# Reading a nanobody interface on an IS30-family transposase

The target was a protein annotated as "transposase and inactivated derivatives, IS30 family", possibly a single domain of it. The binder was a 119-residue nanobody (VHH), numbered here sequentially along its chain, not by an antibody scheme.

Target sequence: MNKFFDLDNRKKLQFLLSDGFSLTIIQKKLNITRSILYTELKRGLTAEEYQNRQYVKYSPVKAIVSEIKKYVGEDSWDVVKEACYEKRDL

Starting design: EVQLVESGGGLVQPGGSLRLSCAASGRTFDIILMGWFRQAPGQEREFVALIVWSSGRTDYSDSAKGRFTISRDNAKNTVYLQMNSLKPEDTGVYFCAALSIYRPPPFYWGQGTQVTVSS

Here is the predicted structure of the unmutated complex.
């Protein structure tokens, strides 16, 4: 259950990862547990990106789509992704 | 926050039609799409239809295609589900949902409206 990662916190995570901060430092800056952080990384990365620790590729849009995949059929995932990209804040 | 209120459910014979409505209120600017889901007893909630708020683009589950139509009224912040050629397997509680990207969790849900299709 995601109670922390709104869009602002996802953008902050993306920024911290691209700046090269360690996961330990990111945990402290965001005041979250390691479990919460890894769960979000899995949401915002492909399985390959996560396995290869390519954290700079973390995407707020991928994370949002990941959260809703269980609610919509696979045919709708691209429609949701496109709708997210239409918002100016993404 | 966003509040969603469904209406239009009821009892109908097979082959009949119903029109569901869902009015959104509160922070509706945050909504990027709305949709309809349904749940029969003992089953998981199942996707029916969605509409992208800005573009009006729609998508449907296989079971809804050709029989159901989702539409919107932007001025009223309302979505509709026109259900035609109803079958007993369409029976369930129909939930309106809104997707927002600004708050976790990203879905807001209505309370649901019962649709019963029986002879």
């Amino acid at each position: 259950m995601n109670k922390f990662f709104d869009l602002d916190n996802r953008k902050k995570l993306q920024f911290l990862l691209s700046d090269g901060f360690s996961l330990t430092i990111i945990q402290k800056k965001l005041n979250i547990t390691r479990s919460i952080l890894y769960t979000e990384l899995k949401r915002g990365l492909t399985a390959e990106e996560y396995q290869n620790r390519q954290y700079v590729k973390y995407s707020p849009v991928k994370a949002i789509v990941s959260e809703i995949k269980k609610y919509v059929g696979e045919d709708s995932w691209d429609v949701v992704k496109e709708a997210c990209y239409e918002k100016r804040d993404l | 926050e966003v509040q969603l209120v469904e209406s239009g459910g009821g009892l109908v014979q097979p082959g009949g039609s119903l029109r569901l409505s869902c009015a959104a209120s509160g922070r509706t600017f945050d909504i990027i799409l709305m949709g309809w889901f349904r749940q029969a007893p003992g089953q998981e909630r199942e996707f029916v239809a969605l509409i992208v708020w800005s573009s009006g683009r729609t998508d449907y589950s296989d079971s809804a295609k050709g029989r159901f139509t989702i539409s919107r009224d932007n001025a009223k912040n309302t979505v509709y589900l026109q259900m035609n050629s109803l079958k007993p397997e369409d029976t369930g509680v129909y939930f309106c949902a809104a997707l927002s990207i600004y708050r976790p969790p990203p879905f807001y849900w209505g309370q649901g409206t019962q649709v019963t299709v029986s002879s």

The starting design lay mainly against the target's C-terminal helices. From CDR1, I32 and L33 covered target V80, A83, C84 and K87. From CDR2, V52 met target A83, while S54, R57 and D59 made polar contacts with target E86, E82 and S76, respectively. CDR3 reached both the target's N-terminal segment and the patch around its I64, I68 and Y71. Framework residues F37, F47 and W109 together covered target Y71 and V72.

All structures were computed rather than measured, and each mutation's effect was inferred from how a structure prediction model scored the interface. Each candidate was built from, and compared with, the best design so far, called the working design.

## 1. I32V

In CDR1, I32 rested against target A83, C84 and K87. Shortening it to valine left computed binding about level, and the starting design was retained. V32 still reached target A83 and K87 but not C84, and binder D59 lost touch with target V79. A slightly smaller branched side chain apparently sufficed.

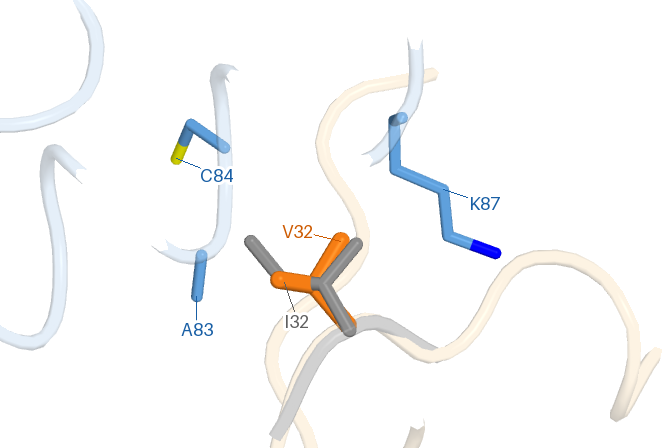
I32V beside target A83, C84 and K87, with the old side chain gray, the new one orange and target residues blue. Here and below, any dashes link polar atoms that lie close in one sampled model; the text goes by what most predictions agree on, which may be fewer bonds.

## 2. V52W

V52, in CDR2, sat against target A83. The tryptophan candidate underperformed in silico and was dropped. It could not be placed on the target with confidence; plausibly, an indole ring was too bulky so close to the helix.

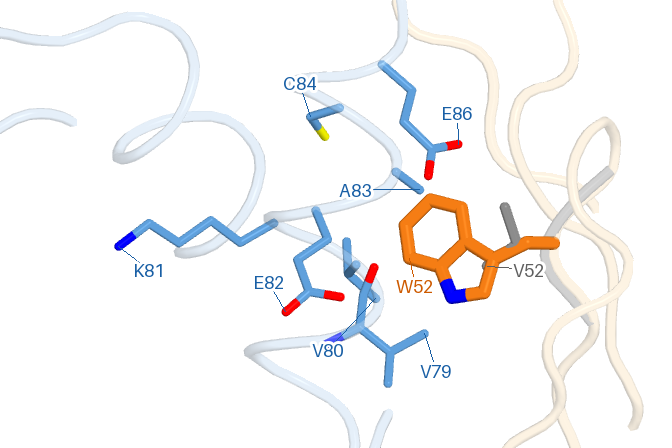
V52W laid onto the earlier design's pose, near target V79, E82, A83 and E86.

## 3. R57Y/F107L

R57 in CDR2 leaned on target V79 and formed a salt bridge with E82, while F107 in CDR3 touched target I68 and Y71. Changing both gave a predicted loss, and neither mutation was kept. No reliable binding position emerged. Removing the salt bridge may have mattered, but the two effects could not be separated.

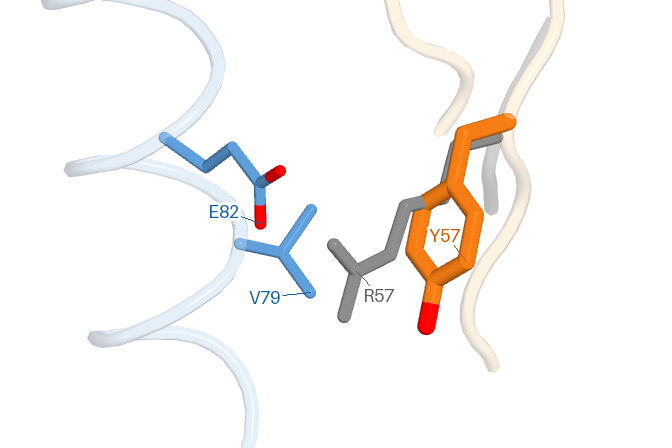
R57Y with target V79 and E82.

## 4. R57D

Here R57, the partner of target V79 and E82, was changed alone. Computed binding went down, so arginine stayed. The candidate's placement was uncertain, but aspartate would both shorten the side chain and offer a negative charge to target E82, probably trading attraction for repulsion.

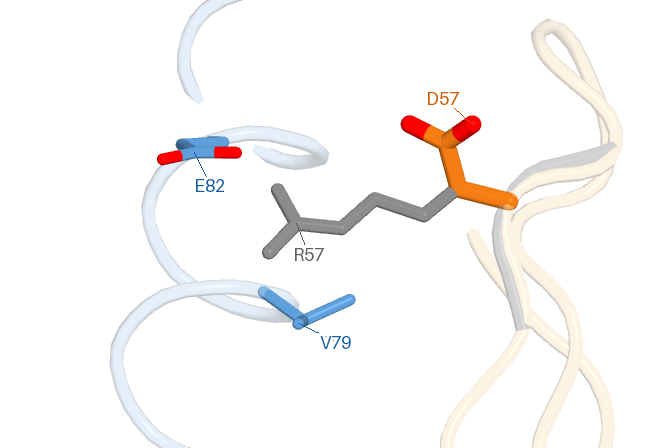
R57D overlaid on the earlier design's pose, beside target V79 and E82.

## 5. L99F

L99, in CDR3, only grazed target I68 and V80. With phenylalanine there, the candidate was a better predicted binder and became the working design. F99 settled against target I68, binder F107 gave up its own contact with that residue, and binder P104 picked up target F4. The larger ring likely filled hydrophobic space that leucine had left open.

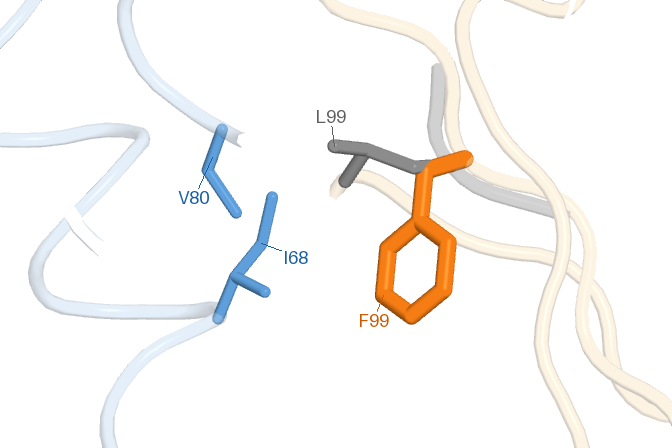
L99F near target I68 and V80.

## 6. P105Y

P105, also in CDR3, touched target M1. Tyrosine made no clear difference by the score and was not adopted. Y105 kept the contact, and the backbone of binder P104 gained a hydrogen bond to target N2. The target's chain end probably left room for a large side chain without rewarding it.

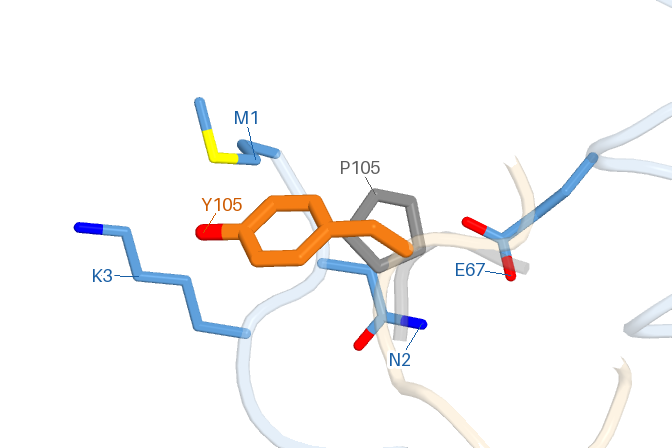
P105Y with target M1, N2, K3 and E67.

## 7. I32Q/V52W

In the working design, I32 contacted target C84 and K87, and V52 contacted target A83. This pair of mutations brought a large predicted loss and was discarded. No dependable arrangement of the complex was found. V52W had already been unfavorable alone; a polar glutamine may have added to the cost, but I32Q was never isolated.

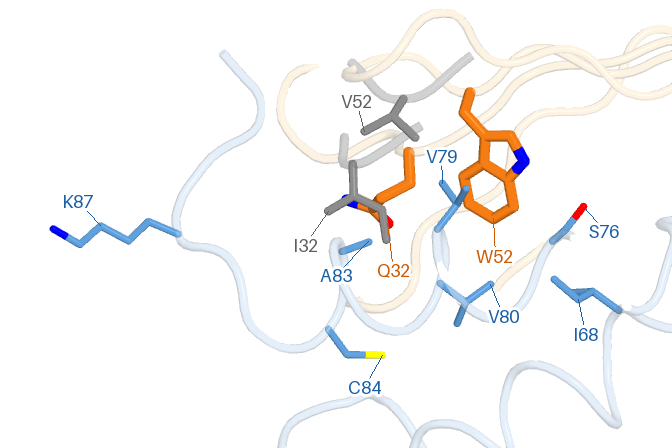
I32Q/V52W along the target helix bearing V80, A83, C84 and K87.

## 8. D59H/I101E

D59 in CDR2 hydrogen-bonded to target S76, and I101 in CDR3 nestled among target L7, I64, K87 and L90. The double mutant was inferior by the score and was set aside. Its position on the target was unresolved. A charge in I101's largely hydrophobic surroundings could be costly, though disturbing the D59 hydrogen bond might also have contributed.

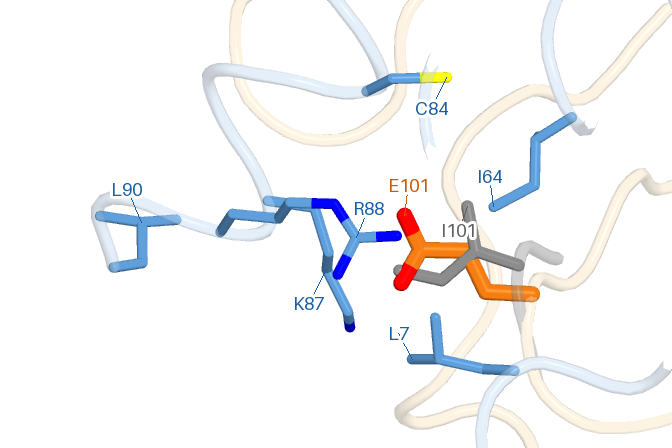
I101E among target L7, I64, K87 and L90.

## 9. S54R

S54, in CDR2, made a hydrogen bond to target E86. The arginine candidate performed about as well in silico, so serine remained. R54 merely brushed target E86, with no salt bridge. Opposite charges need suitable geometry to pair, which this position may not have offered.

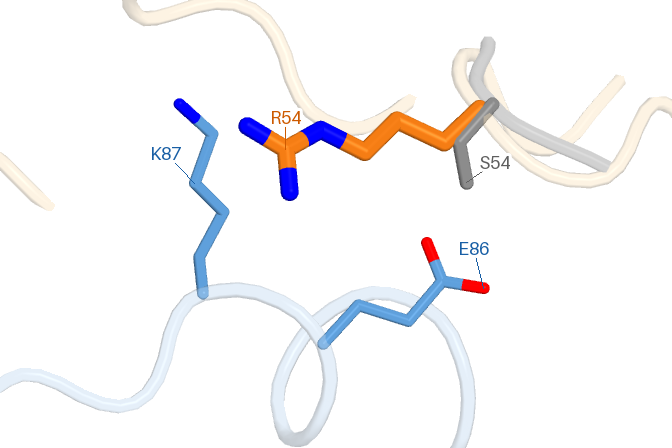
S54R beside target E86 and K87.

## 10. P106A

P106, in CDR3, lay against target E67. With alanine in its place, computed binding fell sharply, and proline was retained. The candidate lacked a trustworthy docked position. Proline's ring restricts the backbone, so it may have held the loop in shape as well as touching the target.

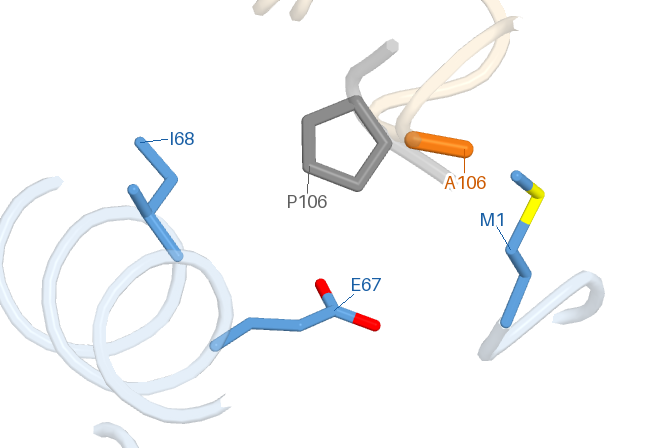
P106A near target M1, E67 and I68.

## 11. I32V

This CDR1 mutation returned, now with F99 present and I32 touching target C84 and K87. Predicted binding was again essentially unchanged, and isoleucine stayed. V32 reached target A83, C84 and K87, further suggesting that either branched hydrophobic residue fitted.

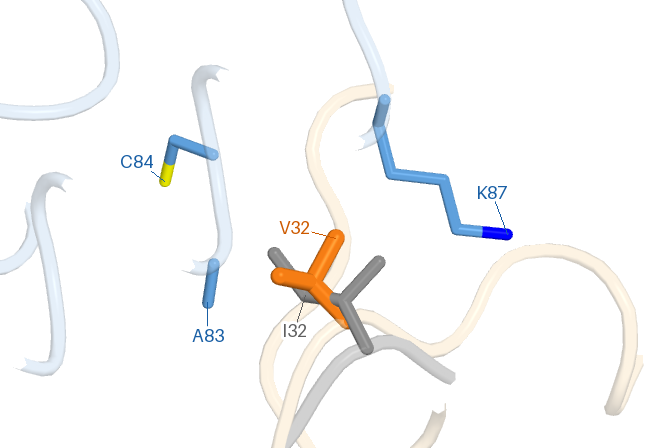
I32V with target A83, C84 and K87.

## 12. L50Q

L50, in CDR2, rested on target V79. Glutamine made a poorer predicted binder and was not carried forward. Q50 contacted target V72 instead, and binder V52 took up V79. Meanwhile, binder F47 lost target V72, and binder I32 lost target C84 and K87. A polar amide among these valines seems to have unsettled the packing well beyond its own position.

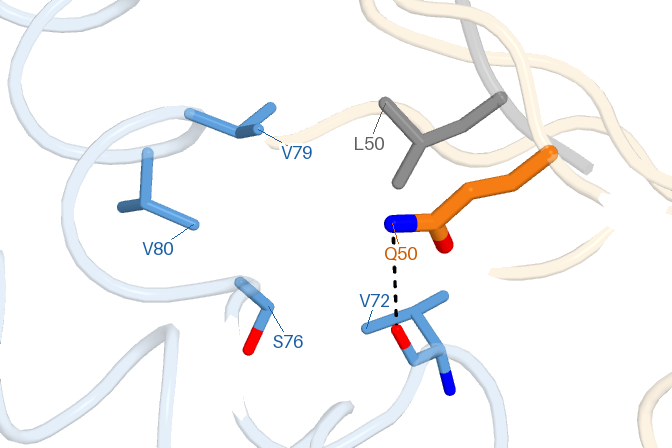
L50Q near target V72, S76, V79 and V80.

## 13. P105H

P105, the CDR3 contact with target M1, was next replaced by histidine. The result was neither a clear predicted gain nor a loss, and the working design stood. H105 kept target M1 and added a hydrogen bond to target Y71. An extra hydrogen bond need not help, perhaps because it only replaces one made with water.

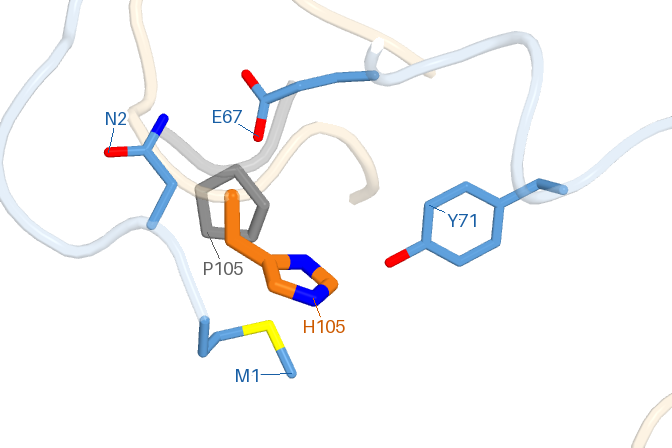
P105H with target M1, N2, E67 and Y71.

## 14. F29L/P104A

F29 in CDR1 hydrogen-bonded through its backbone to target K87, and P104 in CDR3 lay along target N2, K3, F4, F5 and D6. The candidate outperformed the working design in silico and replaced it, carrying both mutations forward. L29 and A104 preserved those contacts, and binder P106 regained target I68. CDR3 may have seated itself a little differently, but neither mutation could be credited alone.

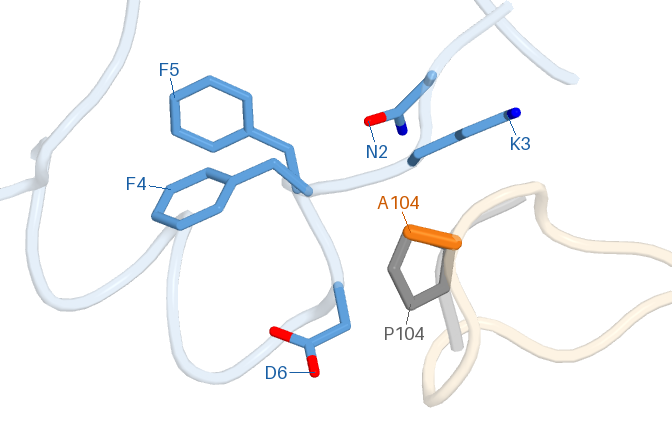
P104A along target N2, K3, F4, F5 and D6.

## 15. S55L

S55, in CDR2, had only a glancing contact with target E86. Computed binding held roughly steady with leucine, which was not kept. L55 lay against target E82 and E86, but charged glutamates probably offered little reward for added hydrophobic surface.

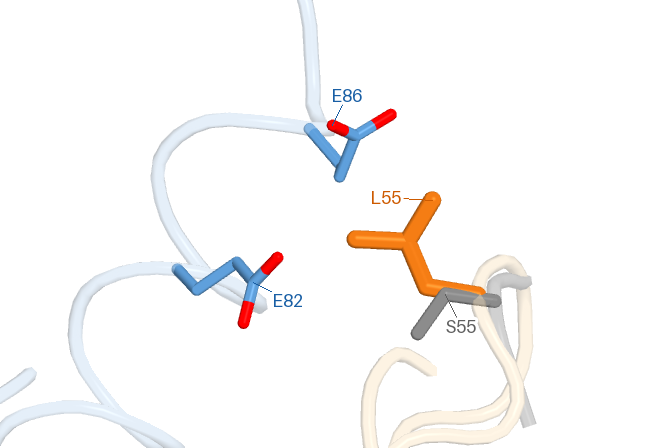
S55L beside target E82 and E86.

## 16. P106L

P106 now touched both target E67 and I68. Leucine produced a predicted loss, so proline stayed. L106 met target D6 instead; binder F107 took up target E67 and I68, and binder L33 also reached I68. Binder A104 lost target N2 and F4, and binder I32 lost target C84. With both a smaller and a larger replacement unfavorable, proline's particular shape and rigidity seemed to matter.

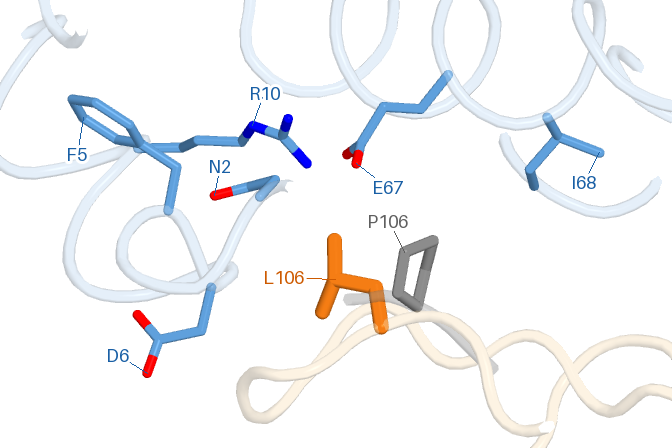
P106L near target D6, E67 and I68.

## 17. F107N

F107, in CDR3, had been left contacting only target Y71. The asparagine candidate was superior by the score and became the working design. N107 stayed against target Y71 and added a hydrogen bond to it. With binder F99 and P106 covering target I68, the ring may have been dispensable, letting a compact amide engage the tyrosine instead.

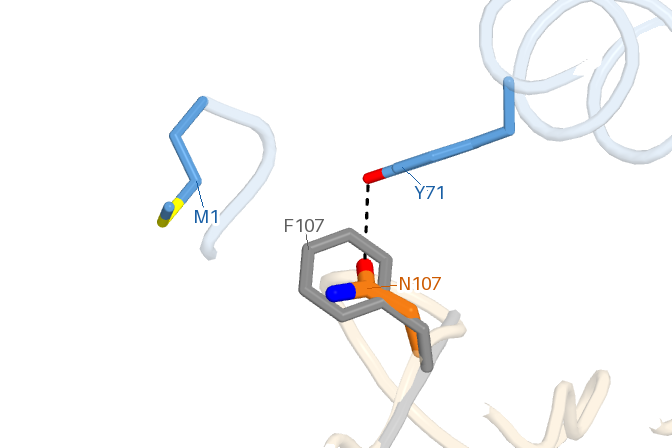
F107N with target M1 and Y71.

## 18. V52E/R103Q

V52 in CDR2 sat against target A83, while R103 in CDR3 scarcely reached target F5 and D6. Together the mutations underperformed in silico, and both were dropped. E52 touched target E82 and A83 and hydrogen-bonded to the A83 backbone, but brought its negative charge close to target E82 and E86. Q103 remained marginal; binder I32 gained target A83, and binder I101 lost target L7. Repulsion was the likeliest explanation, although V52E was not tested alone.

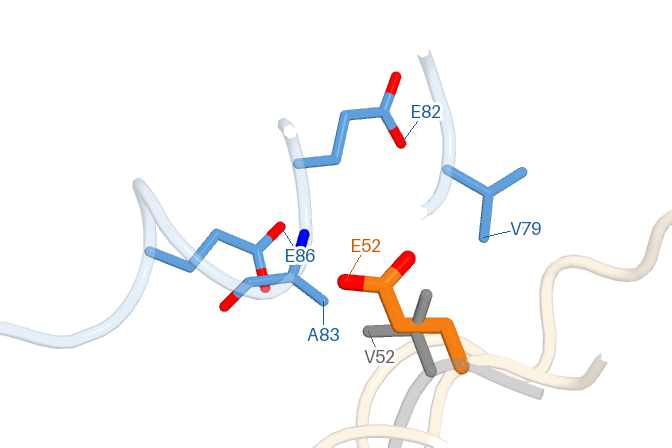
V52E among target V79, E82, A83 and E86.

## 19. L29S

By this point L29, in CDR1, had no consistent contact with the target. Serine left predicted binding much the same, and leucine was retained. S29 made no stable contact either, suggesting that this side chain contributed little to the interface.

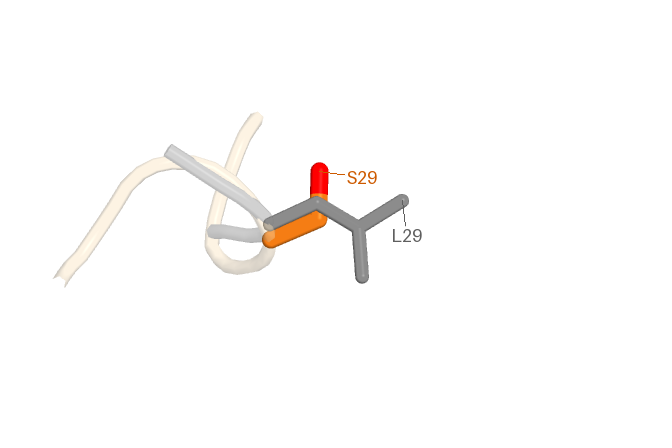
L29S, with no target residue close enough to be drawn.

## The final design and what the target favors

The best design overall was candidate 17, carrying F29L/L99F/P104A/F107N. It was a far better predicted binder than the starting design, with a confidently modelled interface.

Final design: EVQLVESGGGLVQPGGSLRLSCAASGRTLDIILMGWFRQAPGQEREFVALIVWSSGRTDYSDSAKGRFTISRDNAKNTVYLQMNSLKPEDTGVYFCAAFSIYRAPPNYWGQGTQVTVSS

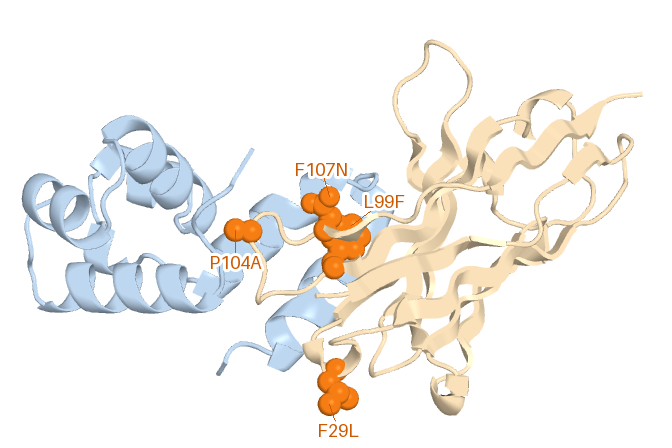
The whole final complex, with the target pale blue, the binder pale orange and side chains that differ from the start as orange spheres.

In CDR3, the predictions favored phenylalanine at 99 against target I68 and Y71, proline at 106 against target E67 and I68, and, with F99 present, asparagine at 107 to hydrogen-bond with target Y71. Binder I101 filled the hydrophobic patch at target L7, I64 and L90, and A104 followed the target's N-terminal segment, though neither position was varied alone. Framework residues F37, F47 and W109, never mutated, covered target Y71 and V72.

Along the target helix from V79 to K87, the predictions favored modest hydrophobic side chains on the binder: isoleucine or valine at 32, leucine at 50 and valine at 52. They also favored arginine at 57, opposite target E82. Binder positions 29, 54, 55 and 105 tolerated the changes tried, with no clear predicted gain from any single mutation.

The predictions argued against tryptophan at 52, glutamine at 50, replacing P106, and placing acidic side chains near target E82 and E86. Less certainly, they also disfavored a charge at binder position 101.